Interviewer: The target is an Rha family transcriptional regulator from Aquitalea sp. USM4, or possibly one domain of it: MEPIDKAISLAGNPTRLAKLVGLSQPTVRAWKLREKRIEADNVLKVSAALGYQVTPHELRPDIYPFETDAIPHEFREVLKEGK

The starting binder is a nanobody: EVQLQASGGGLVQAGGSLRLSCAASGRTAGKANSAWFRQAPGKEREFVTAISRSGGRTSYTDSVKGRFTISRDNAKNTVYLEMNSLKPEDTAVYYCATSFLEGDDVSDDGDNYLYWGQGTQVTVSS

Backbone model:
């Protein structure tokens, strides 16, 4: 599953993700339809709102080349403890 | 993903007390902001109270201030609602919800909450 599809699925649907992060539904739909790549500023908003279950690295590895880039330390420990 | 289990509801007389619990499970459960909402028969769901992930910030709707207290035990990933001086108008199904927002960690807007529990019934008889 592509990272943006996982993010939308975790929120429930594109409208729900948009509301969670304070963006318009058309913005999220454009990502879903591959019409635009998720923008750098919106990567951080989306990733944070989902508790980093989709990371900035996953969404934009060209901007965040390391797996833990832009993840607060307190989330890194919990995510590493996953089986 | 976070799963929420609300419990502790019941029937009490006016002036009585109840303690609700919301137990969270899942990898990021301990990092979530939490809130209680309630819905009475025939009414829209309304905000009751919220607590930030650290417990350092809380918010209450005006009608419950001084009577209800939200708290959390992060070792158990559980949020509590102590309800005192209960009134018949507090009768509702109480839902707990979680968010991971950083800037709106005690939001009163249900649209900001990602995961929701099934609810627990509170009935206050006069």

Where do they meet?

Designer: On a mostly helical surface that includes the target's R16, K19 and L20, its stretch from A49 to Q53, and its E74, F75 and V78. With each chain numbered sequentially, the nanobody's CDR1 lies near target V78, while CDR3 reaches from target F75 across to R16. The structures, and every change in binding, come from computation rather than measurement.

Interviewer: What does R27L do in the binder's CDR1?

Designer: It is predicted to be damaging, so the starting design remains our baseline. Arginine rests against target V78 and G82, whereas the mutant has no reliable modelled position, which leaves the cause uncertain.

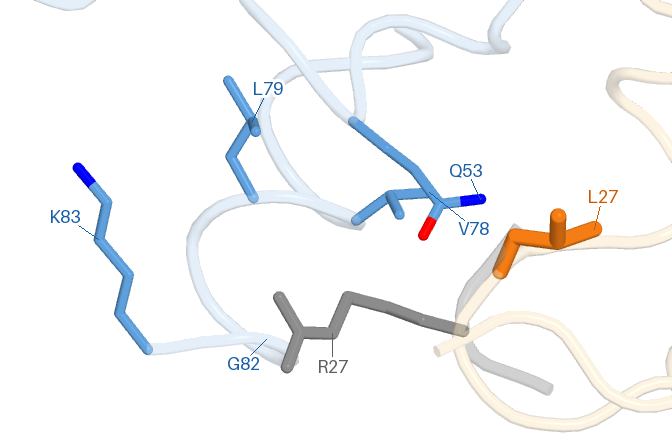
Binder mutation R27L is shown near target V78 and G82, with the old side chain gray, the new one orange and target residues blue. The close-ups each come from a single predicted structure, whose polar contacts are dashed; the text goes by what most predictions agree on, which may be fewer bonds.

Interviewer: And F100M, in CDR3?

Designer: The modelled interface deteriorates, and phenylalanine stays. Its ring lies against target A49, L50, G51 and F75. With methionine the complex cannot be placed with confidence; perhaps a flexible chain is a poor substitute for that broad, flat surface.

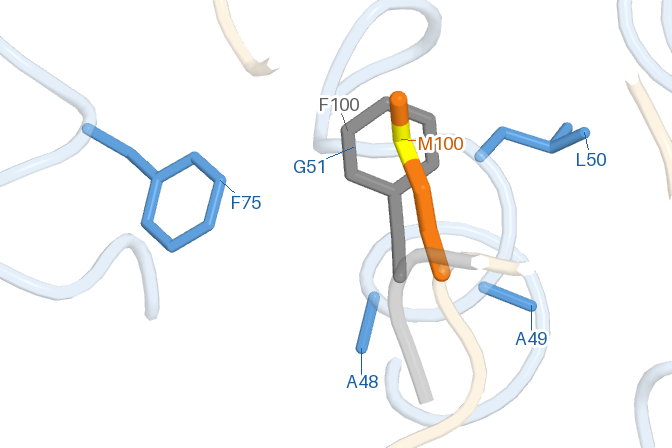
F100M is shown with target A49, L50, G51 and F75.

Interviewer: How about L114Y, further along CDR3?

Designer: The modelled interaction gets weaker, so we keep leucine. It nestles against two target leucines, L20 and L50. The mutant's arrangement is uncertain, but tyrosine may be too bulky or too polar for that hydrophobic spot.

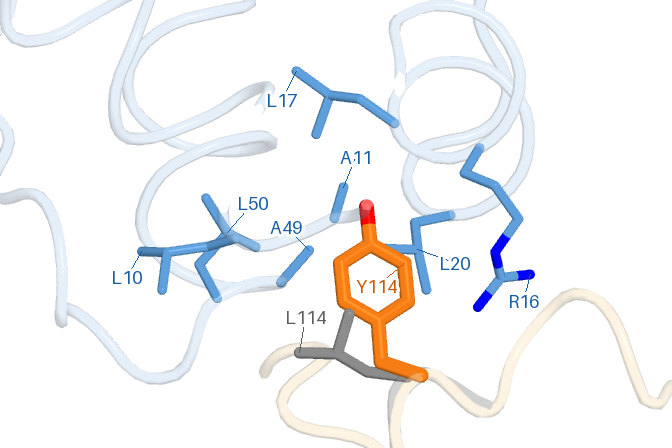
L114Y is overlaid on the earlier design's pose, near target R16, L20 and L50.

Interviewer: What happens with D111E in the same loop?

Designer: It is predicted to destabilize the complex and is dropped. Aspartate sits against target K19, and its backbone hydrogen-bonds to target R16. Glutamate keeps the charge but yields no dependable pose, suggesting that side-chain length matters here.

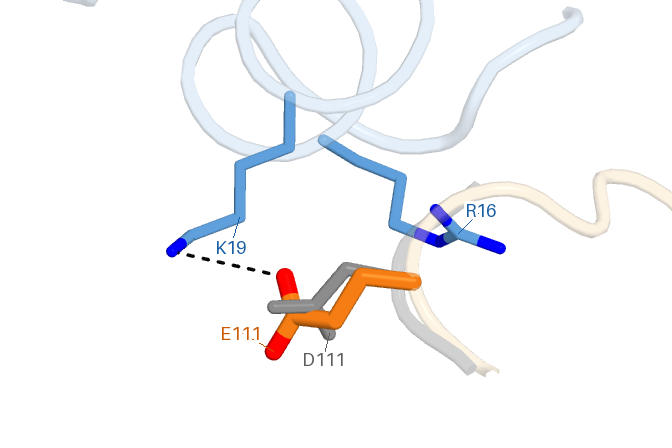
D111E appears beside target R16 and K19.

Interviewer: What about T28L, in CDR1?

Designer: The modelled interface improves greatly, and this mutant becomes the baseline. Threonine only grazes target G51, Q53, V78 and L79, while leucine settles against G51, Q53 and F75. The larger hydrophobic side chain probably fills space that threonine leaves open. Elsewhere, binder R53 gains a salt bridge with target E74, and binder E102 loses its hydrogen bond to target Y52.

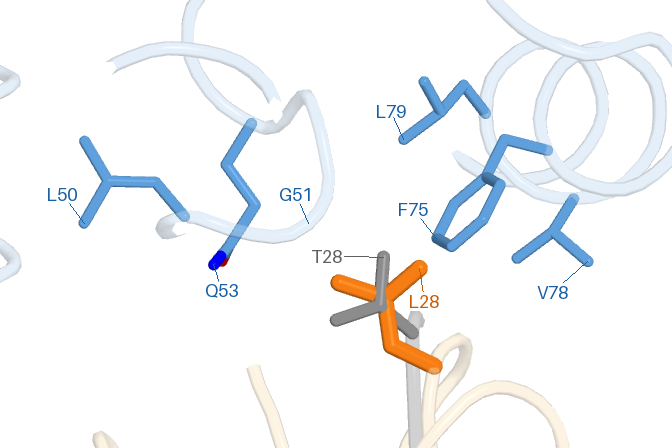
T28L is drawn among target G51, Q53, F75 and V78.

Interviewer: With L28 in place, how does Y113E in CDR3 fare?

Designer: It is predicted to be severely damaging, so tyrosine stays. Its backbone hydrogen-bonds to target R16, and the mutant has no trustworthy placement. That bond alone doesn't explain the result, since glutamate has the same backbone. The ring may help support the loop.

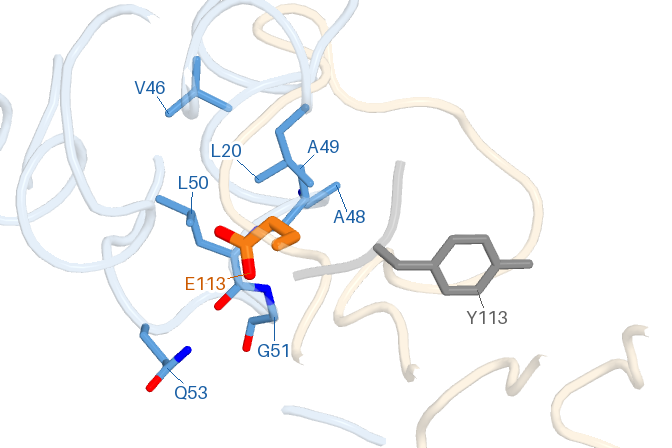
Y113E is superimposed on the earlier design's pose, with target L20, A49, L50 and Q53.

Interviewer: What does R27K do in CDR1?

Designer: It is predicted to be tolerated, with no real change, and the baseline keeps arginine. Here arginine only brushes target V78, L79, E81 and G82. Lysine makes firmer contact with V78, but binder K31 stops resting on target E74, so the effects may cancel.

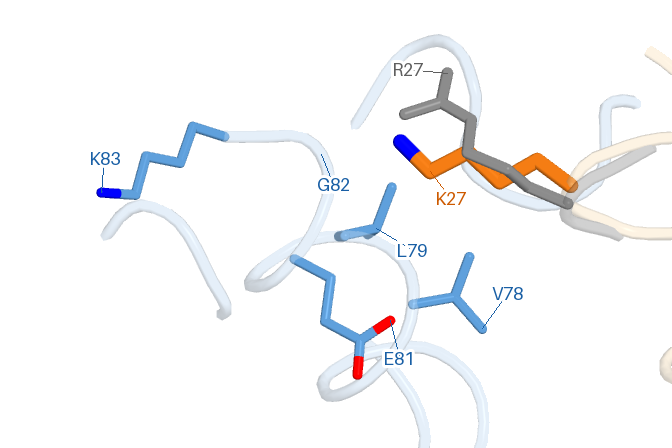
R27K is shown near target V78, L79, E81 and G82.

Interviewer: And G103F, in CDR3?

Designer: That mutation is predicted to be advantageous and joins L28 in the baseline. Glycine has no consistent contact with the target, whereas phenylalanine lies against its E74 and F75. Binder K31 loses its packing against E74, and binder R53 its salt bridge to that residue, so the ring's added surface seems to outweigh both losses.

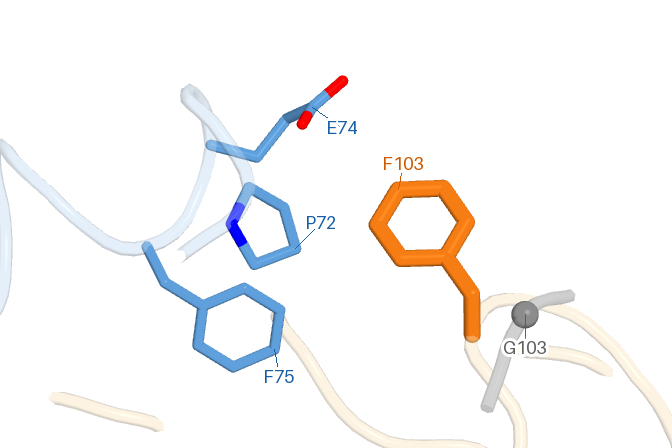
G103F appears with target P72, E74 and F75.

Interviewer: How does K31I in CDR1 compare?

Designer: The modelled interaction weakens, and lysine is retained. It hydrogen-bonds to the backbone of target E74 and leans on F75. Isoleucine touches F75 and V78, but its side chain cannot make that bond. Binder R53 regains its salt bridge and meets target F75, yet binder L28, L101 and F103 lose their contacts with target F75, A49 and E74, respectively. The cost may therefore be spread across the interface.

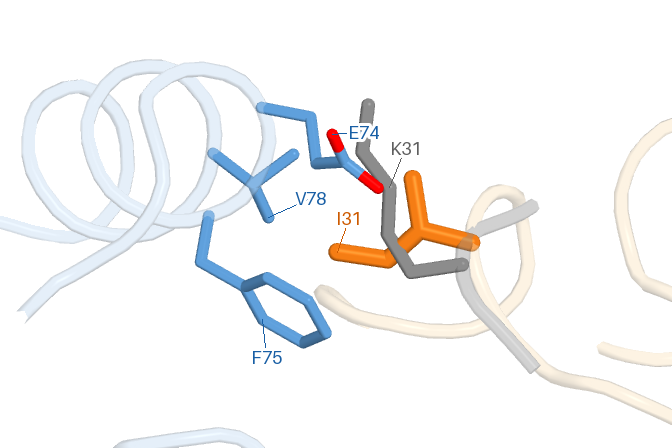
K31I is drawn beside target E74, F75 and V78.

Interviewer: What does F100M do on this baseline?

Designer: The modelled interface deteriorates sharply, so F100 stays. Its ring covers target A49, G51 and F75, and methionine again leaves the pose unresolved. Setbacks in two backgrounds suggest that hydrophobic character alone is insufficient here.

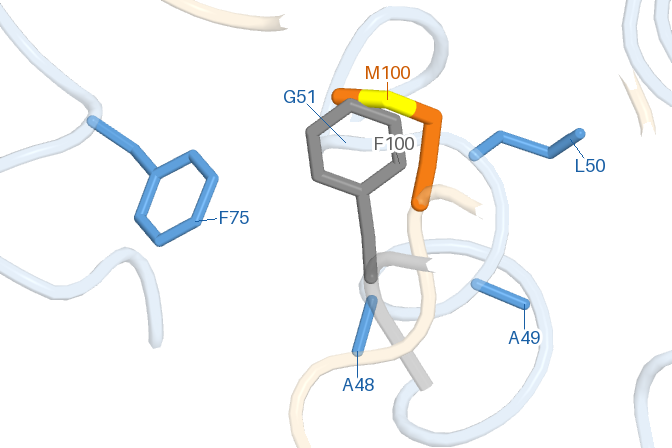
F100M is pictured with target A49, G51 and F75.

Interviewer: And L101V, next door?

Designer: It is predicted to stabilize the complex, and valine is carried forward. Leucine contacts target A49, while valine meets both A49 and L20. Although smaller, valine branches closer to the backbone, which may let it sit more snugly on this hydrophobic patch.

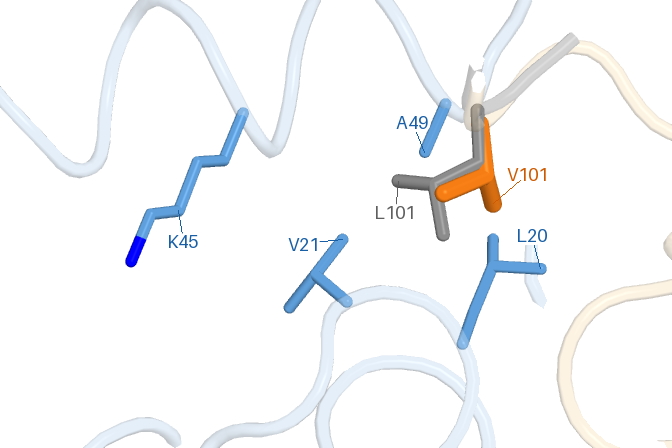
L101V is shown with target L20, V21, K45 and A49.

Interviewer: How does R27L fare in this background?

Designer: The modelled interaction is essentially unchanged, and the mutation is not adopted. Arginine merely skims target V78, E81 and G82, and leucine rests against E81. The same mutation is predicted to damage the starting design, so the interface may now depend less on this arginine.

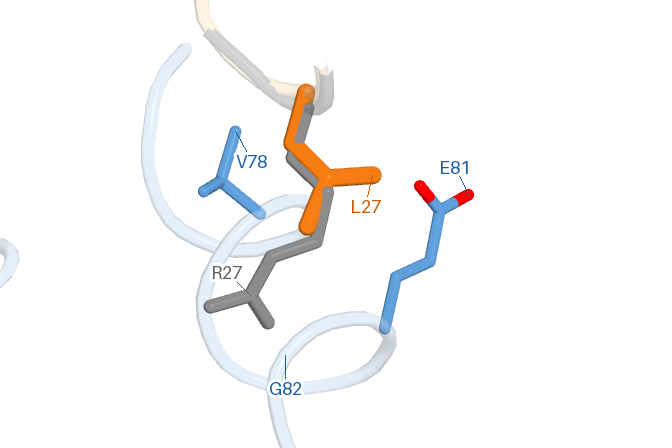
R27L appears near target V78, E81 and G82.

Interviewer: And K31I, now that V101 is present?

Designer: It is predicted to be strongly destabilizing, and the baseline stands. Lysine bonds to the backbone of target E74 and lies along F75 and V78. This time the mutant cannot be positioned reliably. Losing the hydrogen-bonding tip is a plausible cost in both backgrounds.

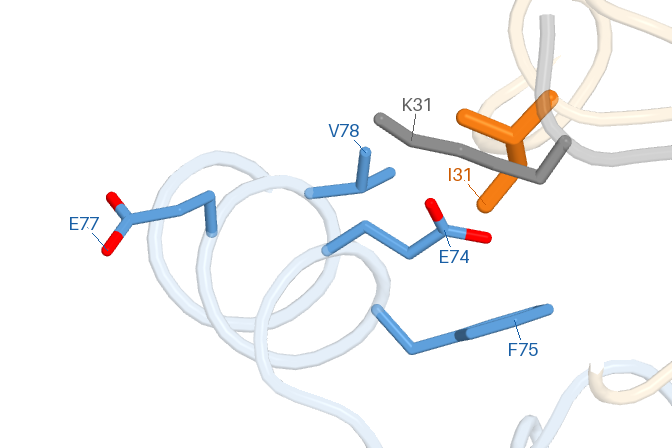
K31I is pictured with target E74, F75, E77 and V78.

Interviewer: What about R27W?

Designer: The modelled interaction gets much weaker, so arginine remains. Its glancing contacts with target V78, E81 and G82 don't explain so large a loss, and the mutant offers no firm pose to inspect. Since leucine is tolerated on this baseline, tryptophan's bulk is a likelier cause than the missing charge.

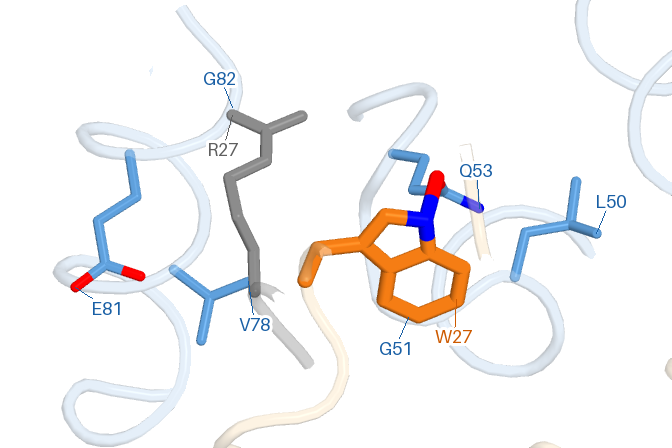
R27W is drawn with target Q53, V78, E81 and G82.

Interviewer: What happens with K31N?

Designer: It is predicted to be highly damaging, and we keep lysine, with its bond to target E74 and its contacts with F75 and V78. No convincing arrangement emerges for the mutant. Asparagine can donate hydrogen bonds too, so lysine's reach, charge or long hydrocarbon stem probably matters.

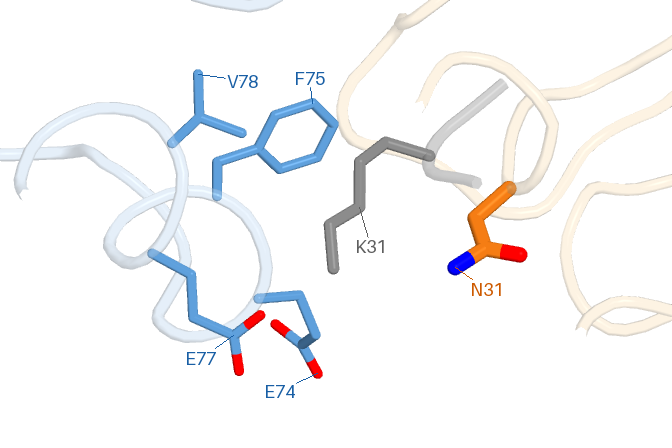
K31N is laid onto the earlier design's pose beside target E74, F75 and V78.

Interviewer: How about R53W, in the binder's CDR2?

Designer: The modelled interface deteriorates, so the mutation is set aside. Arginine now hardly reaches target E74, while tryptophan lies against it. The closer contact doesn't explain the outcome, though a positive charge may suit that acidic neighbour better than a large ring does.

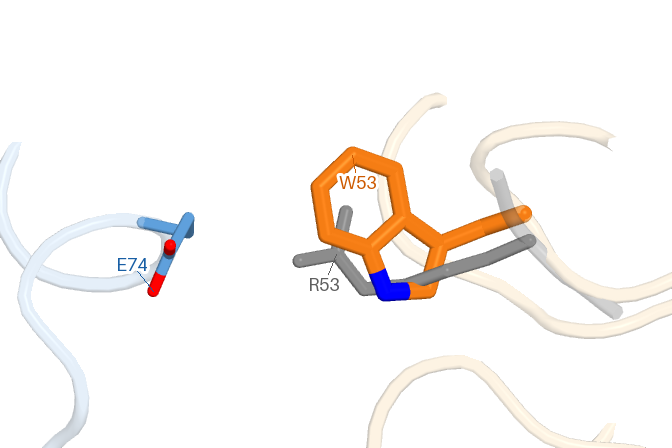
R53W is shown next to target E74.

Interviewer: And D111F, in CDR3?

Designer: It is predicted to destabilize the complex, and aspartate stays. Phenylalanine preserves the contact with target K19 but loses the backbone hydrogen bond to target R16. Together with D111E, this suggests that a short acidic side chain helps seat the loop beside these positively charged residues.

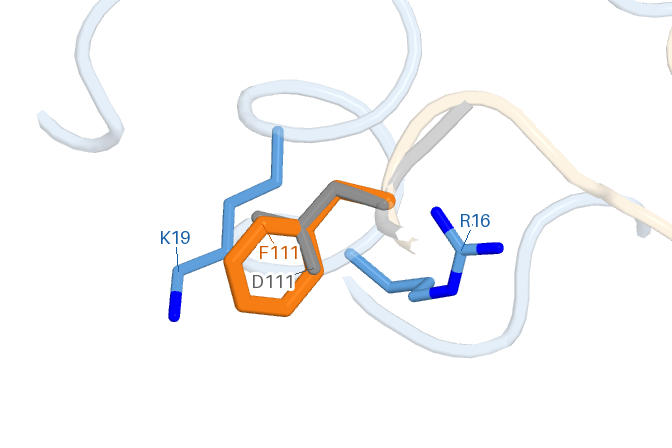
D111F appears with target R16 and K19.

Interviewer: Which design comes out best overall?

Designer: The one carrying T28L, L101V and G103F. Its interface is modelled with confidence and is predicted to be far better than the starting one. Its sequence is: EVQLQASGGGLVQAGGSLRLSCAASGRLAGKANSAWFRQAPGKEREFVTAISRSGGRTSYTDSVKGRFTISRDNAKNTVYLEMNSLKPEDTAVYYCATSFVEFDDVSDDGDNYLYWGQGTQVTVSS

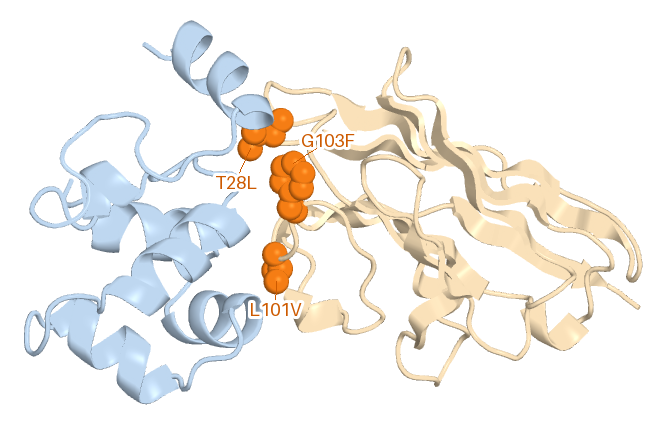
The whole final complex shows the target in pale blue and the binder in pale orange, with the side chains from T28L, L101V and G103F as orange spheres.

Interviewer: So what does this target want from a binder?

Designer: The predictions favor closely fitted hydrophobic side chains on two patches. Around target F75, they favor leucine at binder position 28 and phenylalanines at 100 and 103. On the patch formed by target L20, A49 and L50, they favor valine at binder position 101 and leucine at 114.

Hydrogen bonds complete the modelled interface. Binder K31 reaches the backbone of target E74, the backbones of binder D111 and Y113 engage target R16, and binder Y115 and the backbone of E1 meet target Q53, although no mutant tests Y115 or E1.

On the binder, the predictions argue against replacing K31 with isoleucine or asparagine, giving up the rings at 100 and 113, enlarging D111 or L114, and putting tryptophan at 27 or 53. They favor added hydrophobic surface where small residues leave room beside target F75, with the bonds to target E74 and R16 kept intact.